Replacements in an antibody Fv against the PH domain of Beige protein homolog 1

An isoleucine on one strand of the target lay where the antibody's heavy and light chains met, among hydrophobic side chains bordered by acidic ones. The target was the BEACH-type PH domain of Beige protein homolog 1 from Schizosaccharomyces pombe. All structures and binding effects described here were predicted, and none was measured.

Target sequence: ESGDSIQDVYNVSRIFGLEATEGILLLGKQYLYLMDNFFLRSDNEIVDVNDNSIIDERDPYLQLLHLQSLSSSGKVRRHISKENNWHWDFIDLSLVLKRFYLLRDVGLELFFKDGRSFLTILSNTKNRDSLYQKLV

Starting Fv: VH: QVQLVQSGAEVKKPGASVKVSCKAFGYTFTDNKMHWVRQAPGQGLEWVGWINPEDGGTRYAQKFQGRVTMTRDTSISTAYMELSRLRSDDTAVYYCARNGKYGIQGFPSWGQGTMVTVSS VL: DIQMTQSPSSVSASVGDRVTIACQASQYISFFLNWYQQRPGKAPQLLIYASMFLQSGVPSRFSGSGSGTDFTLTINSLQPEDFATYYCQQFYSRTYTFGGGTKLEIK

The predicted pose of the binder on its target:
Amino acid sequence: ESGDSIQDVYNVSRIFGLEATEGILLLGKQYLYLMDNFFLRSDNEIVDVNDNSIIDERDPYLQLLHLQSLSSSGKVRRHISKENNWHWDFIDLSLVLKRFYLLRDVGLELFFKDGRSFLTILSNTKNRDSLYQKLV
Amino acid sequence: QVQLVQSGAEVKKPGASVKVSCKAFGYTFTDNKMHWVRQAPGQGLEWVGWINPEDGGTRYAQKFQGRVTMTRDTSISTAYMELSRLRSDDTAVYYCARNGKYGIQGFPSWGQGTMVTVSS
Amino acid sequence: DIQMTQSPSSVSASVGDRVTIACQASQYISFFLNWYQQRPGKAPQLLIYASMFLQSGVPSRFSGSGSGTDFTLTINSLQPEDFATYYCQQFYSRTYTFGGGTKLEIK
């Protein structure tokens, strides 16, 4: 955290129950960061998911996950005020597992020493495998 | 080591134009936007705009729209800011500042500043 | 345009004190806020980016927090070199707006 340098950024969807939340996973030198409601554009800039410039950049699969999350919850995901972010020292990442999610081999589940786990979904297997290799 | 080196101080009369340069060292010039920020004596910081050195695209603060032009020369890793129709309230130190990685790491590198004085 | 309001405009404090500086945006800006320190006669220096991340080389006594519209910079155990002016800066929507600044003076 103090003096950490961001090395890589991945667009992810964080899965919790029936909800899929767009966000980014940032890899620092020392810390891993998971942040809701951000998006990495093709020009390599991070923006808020409500930025109109990303409409054409969103992956169709991730868009479907977002729409499915809205439909399954019966709630409108307009409560953007609930911003979530997490960070961990890489030493606290205890296990990383590849997962199928809705029949696609694009999931990555992260387990931490404090007992928490997070399921993330990437747009394709290549990006998921790239992230996996950086974490293990 | 990233370094931004600006042109020297300028004294101008009202109605004139000034062009300030900012030469970049220690990184790939086209990888990051270059910002210009000014500070009038005893006052706070005021964003003027940015240029993307890769394609020359710009965005200016509304206050400066129509009076400022930002350009660059990628062959010498240099950005420029030209401010026209100068007024006495344009007297300020003008800084160039490099955008951080991914657009979220702020302005980690600043030039030394260029004093522009507009007086009759 | 997004307006940024800093408070207080100035604060007097002693070495060892804890100081908190606030910054409020006129609209939602998520975490898109930076903090800078400026010593007299010098260019600004980045302290905190994206509300909470410490820039390389910045002491751990500095911390930032907040999201949405309300943000704080906290300095724990104030040191002599911390007496300077502090600026917040939003970078939401590809425009950049600085707050008016907070001058931290020795008591």

Residues were numbered sequentially along each chain, without an antibody numbering scheme. In the starting model that isoleucine, target I46, touched heavy Y102 and I104 of CDR-H3 and light F32 of CDR-L1. Light F31 rested against target M35 and F38, and light F53 against target Y33. Heavy K33 formed a salt bridge with target E45, as did light R94 with target D51. Each design was built on the best sequence so far, called the parent sequence, and compared with it.

Design 1. After heavy Y102I in CDR-H3, the predicted affinity for the target was higher. The tyrosine had lain against target I6, V9, L40, N44 and I46, with hydrogen bonds to the backbone of Q7 and I46. The smaller isoleucine touched only target D8 and V9, but heavy K101 and G103 gained backbone hydrogen bonds to target N44. The benefit may therefore have come from the loop settling differently, more than from isoleucine itself. The replacement was carried forward.

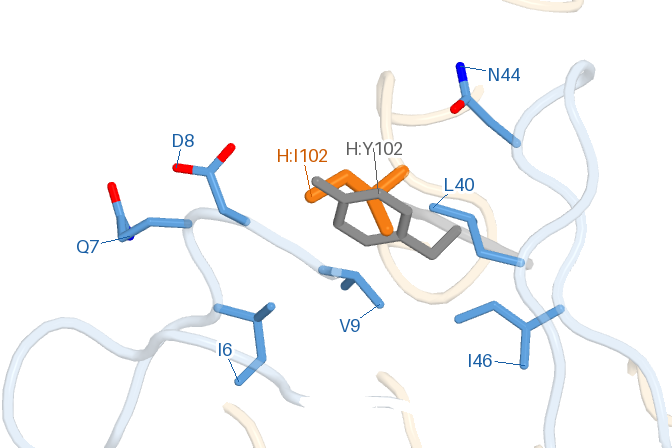
Heavy Y102I is shown with the old side chain in gray, the new one in orange, and target I6, Q7, D8, V9, L40, N44 and I46 in blue. These views use one predicted model apiece and draw its polar contacts as dashes; only those that persist from model to model count as bonds in the text.

Design 2. Our calculations indicated that heavy G103H, at the next CDR-H3 position, favored complex formation with the target. Glycine had offered only a main-chain hydrogen bond to target N44. Histidine kept that bond, lay against target E45 and I46, and hydrogen-bonded to the I46 backbone. A ring able both to pack and to bond probably suited this exposed stretch of strand. This design became the parent sequence.

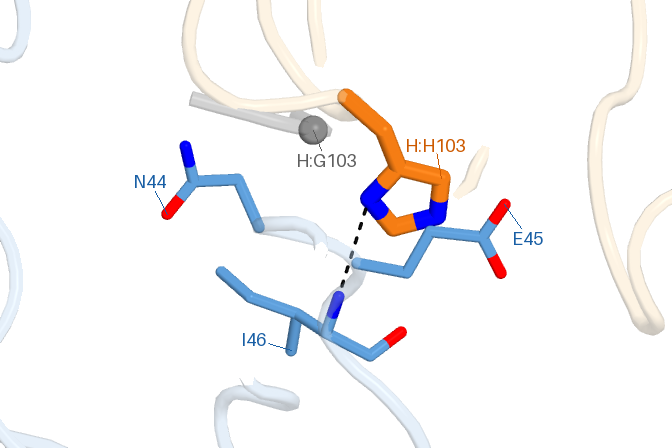
Heavy G103H is shown beside target N44, E45 and I46.

Design 3. When light S30D was introduced into CDR-L1 of the parent sequence, predicted binding was left essentially unchanged. Serine had only grazed target F38, whereas aspartate hydrogen-bonded to target H79. Light Y28 and F31 picked up target H79 and I80 respectively, while light F32 lost target F38 and I46. The gains and losses may have cancelled, and the replacement was not kept.

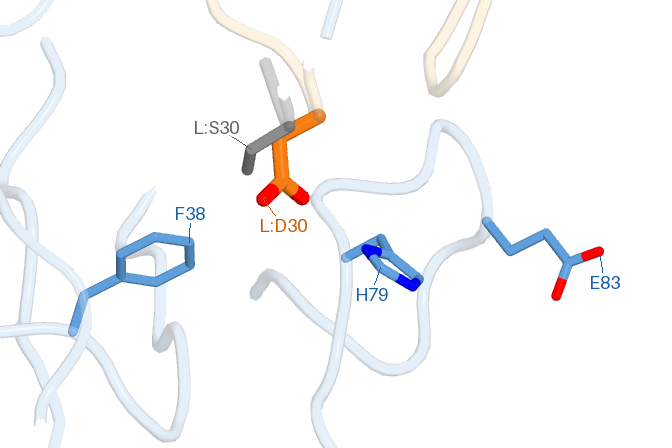
Light S30D is shown with target F38, H79 and E83.

Design 4. The mutant carrying heavy H103R in CDR-H3 and light R94K in CDR-L3 was predicted to bind far less avidly than the parent sequence. Heavy H103 had engaged target N44, E45 and I46, while light R94 had touched target E45 and hydrogen-bonded to target S53. The new complex could not be modelled reliably, so its contacts offered no explanation. A long, charged arginine may have fitted poorly where the ring had been, but neither replacement was tested alone. Both were dropped.

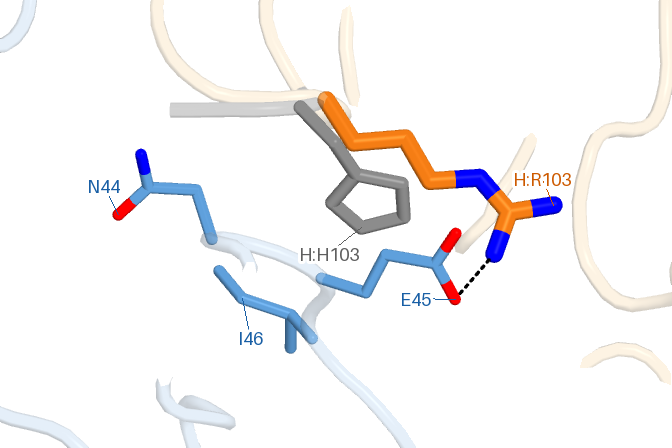
Heavy H103R is shown with target N44, E45 and I46.

Design 5. In silico, light Q55H in CDR-L2 together with light S93N in CDR-L3 did not appreciably alter affinity for the target. Neither position held a lasting contact before or after, which probably explained the result. Elsewhere, light S67 gained a hydrogen bond to target E83, and heavy K33 lost a salt bridge it had by then formed with target D43. The parent sequence stood.

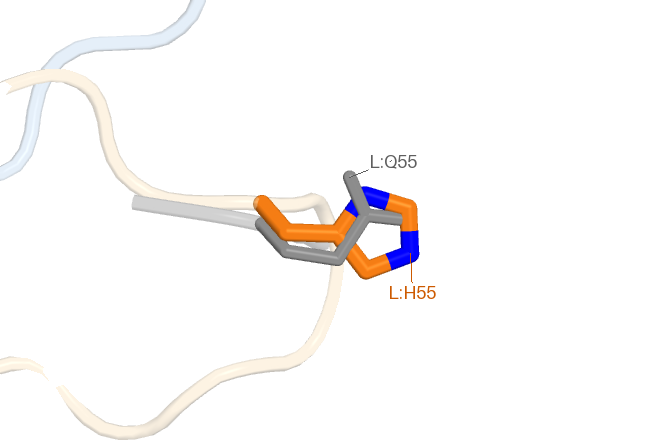
Light Q55H is shown with no target residue near enough to be drawn.

Design 6. After heavy I102Y and heavy Q105H, both in CDR-H3, the predicted affinity was slightly higher. The restored tyrosine kept the contacts with target D8 and V9, exchanged I46 for L40 and N44, and hydrogen-bonded to the V9 backbone. Heavy H105 bonded to the backbone of target I6, as glutamine had. Heavy R59 gained a salt bridge to target E45 but approached the like-charged target R41, and light L54 lost contacts near the target's N terminus. The small gain could not be assigned to either replacement, and both were carried forward.

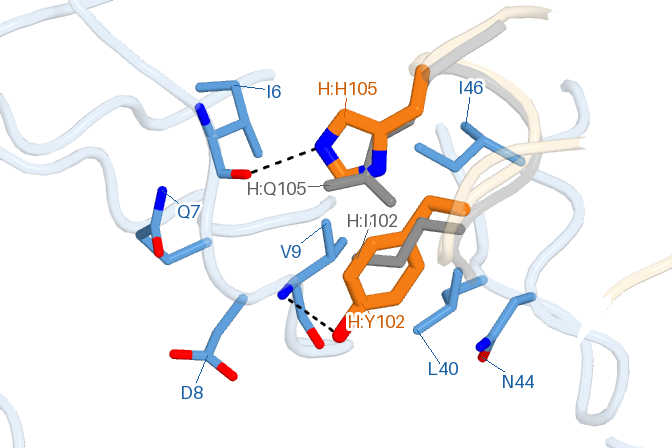
Heavy I102Y and Q105H are shown with target I6, Q7, D8, V9, L40, N44 and I46.

Design 7. Our calculations indicated that heavy K33H in CDR-H1 was neutral toward complex formation. Lysine had formed a salt bridge with target D43, and histidine stayed against that residue with a hydrogen bond. The bridge from heavy R59 to target E45 was lost, while light Y28 gained contacts along target R77 to H79. A full positive charge thus seemed dispensable at heavy position 33. The parent sequence kept its lysine.

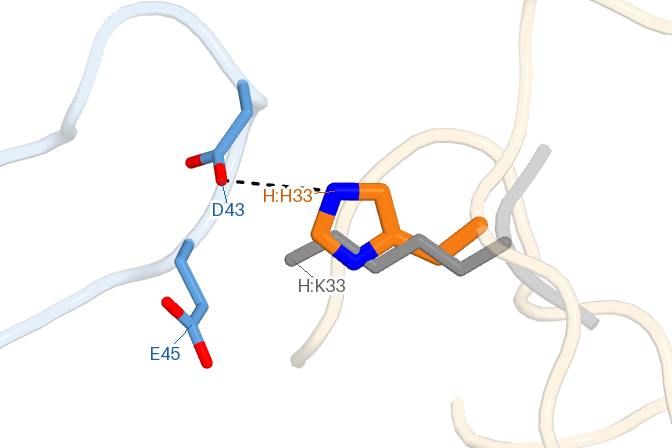
Heavy K33H is shown beside target D43 and E45.

Design 8. When heavy K33R and heavy H103G were introduced into the parent sequence, predicted binding was greatly weakened. Arginine formed salt bridges with target E45 as well as D43, although it sat near the positive target R41. Glycine kept the main-chain bond to target N44 but gave up the ring's contacts with target E45 and I46. Since design 2 had favored histidine over glycine, removing the ring was a likely cause, though the arginine may have contributed. Neither replacement was kept.

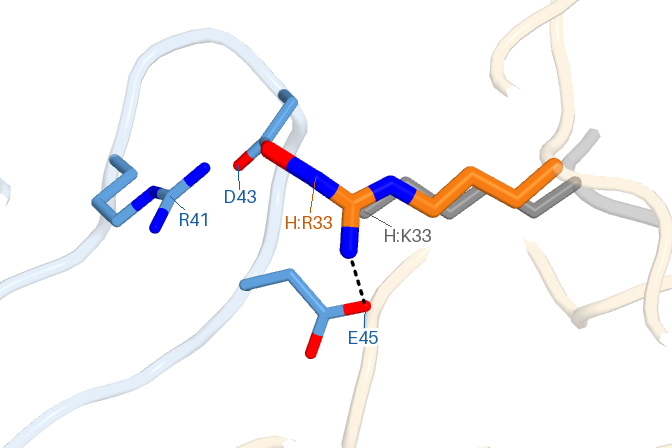
Heavy K33R is shown with target R41, D43 and E45.

Design 9. The light F53H mutant, altered in CDR-L2, was expected to bind less avidly than the parent sequence. Phenylalanine had rested against target D4, I6 and Y33. Histidine still touched target I6 and Y33 and added hydrogen bonds to the backbone of target E1 and D4. Bonds to a probably mobile chain end may have been poor compensation for placing a more polar ring on a hydrophobic patch. Phenylalanine was retained.

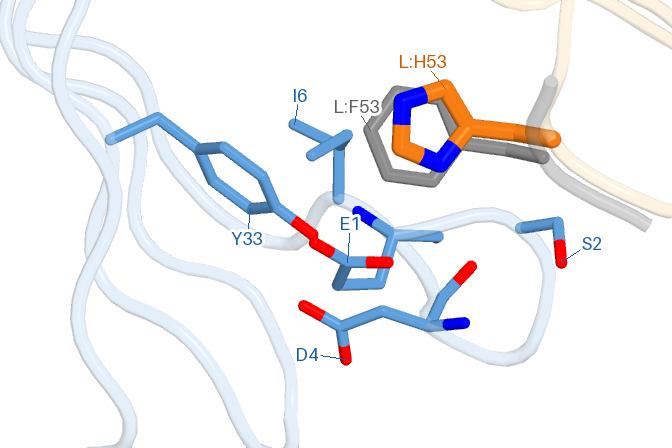
Light F53H is shown with target E1, S2, D4, I6 and Y33.

Design 10. In silico, heavy Y102N with heavy I104W lowered affinity for the target sharply. In the parent CDR-H3, the tyrosine had covered target D8, V9, L40 and N44, and the isoleucine had leaned on target I46. No dependable arrangement of the new complex emerged. Asparagine may have supplied too little nonpolar surface, or tryptophan too much bulk, but the effects could not be separated. Both replacements were discarded.

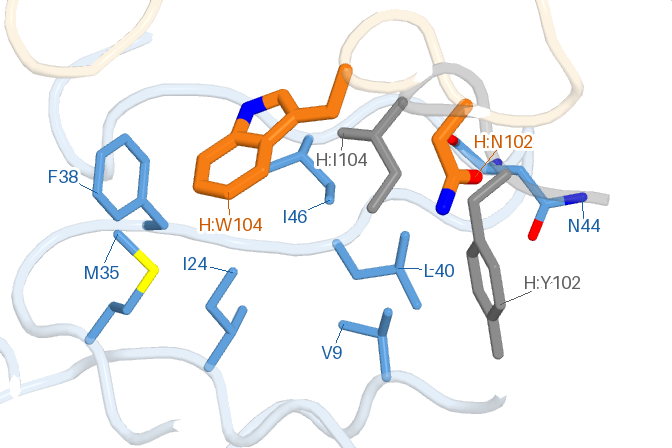
Heavy Y102N and I104W are shown with target V9, I24, M35, F38, L40, N44 and I46.

Design 11. After heavy Y102I and light S30K, the computed affinity was far lower. Isoleucine touched target D8, V9 and I46, without the tyrosine's reach to L40 and N44 or its bond to the V9 backbone. Light S30 had hydrogen-bonded to target E83, whereas lysine lay on target F38 and paired with target D48. Light R94 also switched its salt bridging from target D51 to D43 and E45. The contacts did not readily explain so large a loss. Because heavy Y102I had helped in design 1, the lysine or the changed CDR-H3 background may have been responsible, but neither was isolated. The parent sequence stood.

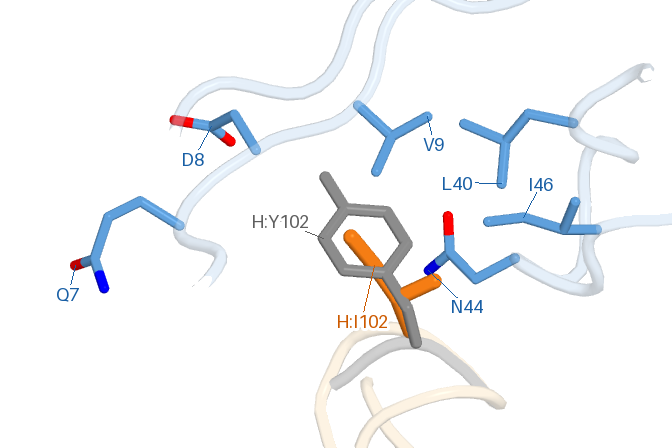
Heavy Y102I is shown with target Q7, D8, V9, L40, N44 and I46.

Design 12. Our calculations indicated that heavy N52R in CDR-H2 was neutral toward complex formation. Asparagine had scarcely reached target D43, and arginine formed a salt bridge with it. Heavy K33 already paired with that aspartate, so another charge may have done little more than repay the cost of shedding water. The replacement was not kept.

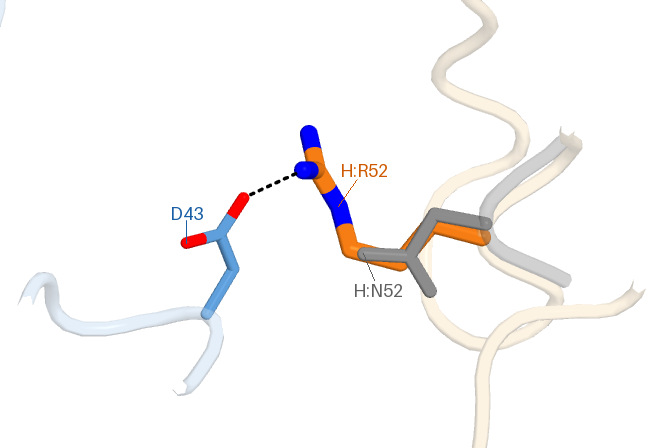
Heavy N52R is shown beside target D43.

Design 13. When heavy I104D in CDR-H3 and light Y28H in CDR-L1 were introduced into the parent sequence, modelled binding was severely weakened. Heavy I104 had touched target I46, and light Y28 had hydrogen-bonded to target E83. The placement of the altered antibody was too uncertain for new contacts to be read. Burying a carboxylate against a hydrocarbon side chain is generally costly, but this pair alone could not establish the cause. Both replacements were dropped.

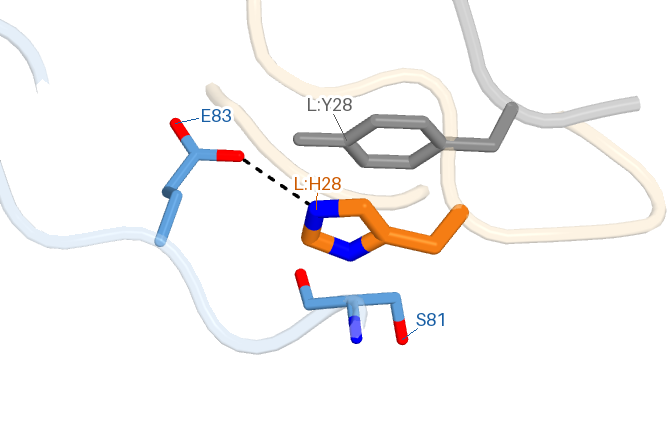
Light Y28H is shown with target S81 and E83.

Design 14. The light Y28H single mutant was predicted to bind about as avidly as the parent sequence. Histidine lost the hydrogen bond to target E83 and made no persistent contact in its place, so that bond appeared dispensable. This pointed to heavy I104D as the main cause of the loss in design 13. The parent sequence was retained.

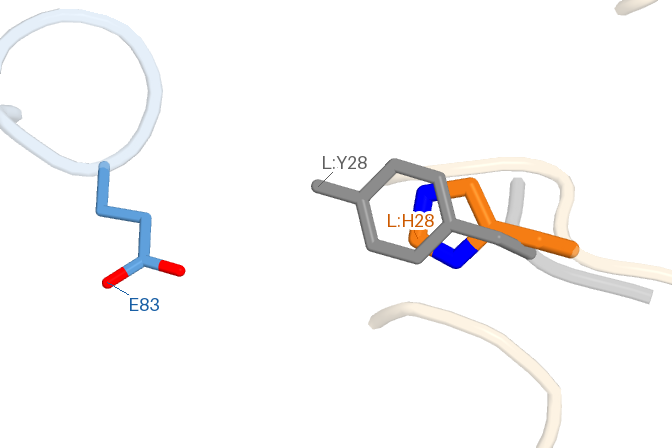
Light Y28H is shown beside target E83.

The best sequence overall was design 6, which had a confidently modelled interface and was predicted to bind far better than the starting Fv. With heavy position 102 back to tyrosine, it differed from the start only by heavy G103H and Q105H.

Final Fv: VH: QVQLVQSGAEVKKPGASVKVSCKAFGYTFTDNKMHWVRQAPGQGLEWVGWINPEDGGTRYAQKFQGRVTMTRDTSISTAYMELSRLRSDDTAVYYCARNGKYHIHGFPSWGQGTMVTVSS VL: DIQMTQSPSSVSASVGDRVTIACQASQYISFFLNWYQQRPGKAPQLLIYASMFLQSGVPSRFSGSGSGTDFTLTINSLQPEDFATYYCQQFYSRTYTFGGGTKLEIK

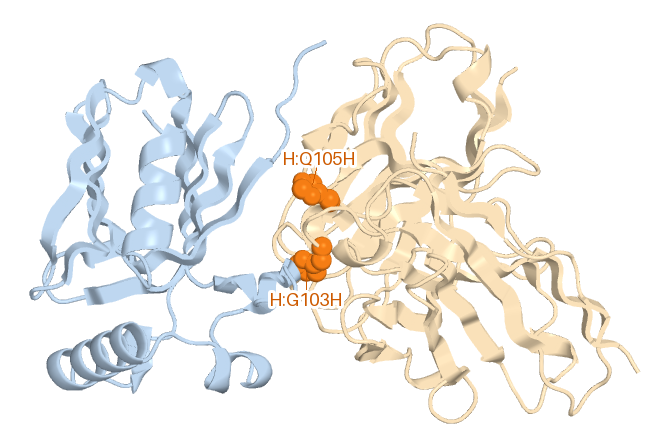
The whole final complex is shown with the target in pale blue, the antibody in pale orange, and the side chains that differ from the start as orange spheres.

The predictions favored an interface carried by CDR-H3, combining packing around target V9, L40 and I46 with hydrogen bonds to the target backbone. The clearest preference was for histidine at heavy 103, against target N44 to I46. Heavy 102 accepted tyrosine or isoleucine depending on context, heavy 104 appeared to need a moderately sized hydrophobic side chain, and either histidine or glutamine at heavy 105 reached the backbone of target I6. On the light chain, phenylalanine was favored over histidine at position 53. Light F31 and F32 covered target M35, F38 and I46, though neither was varied.

New polar contacts to target D43 or H79 brought no predicted gain. The predictions argued against a negative charge at heavy 104 and against removing the ring at heavy 103. They also suggested caution with heavy R33, N102, R103 and W104 and light K30 and K94, each seen only in a pair of replacements that fared far worse.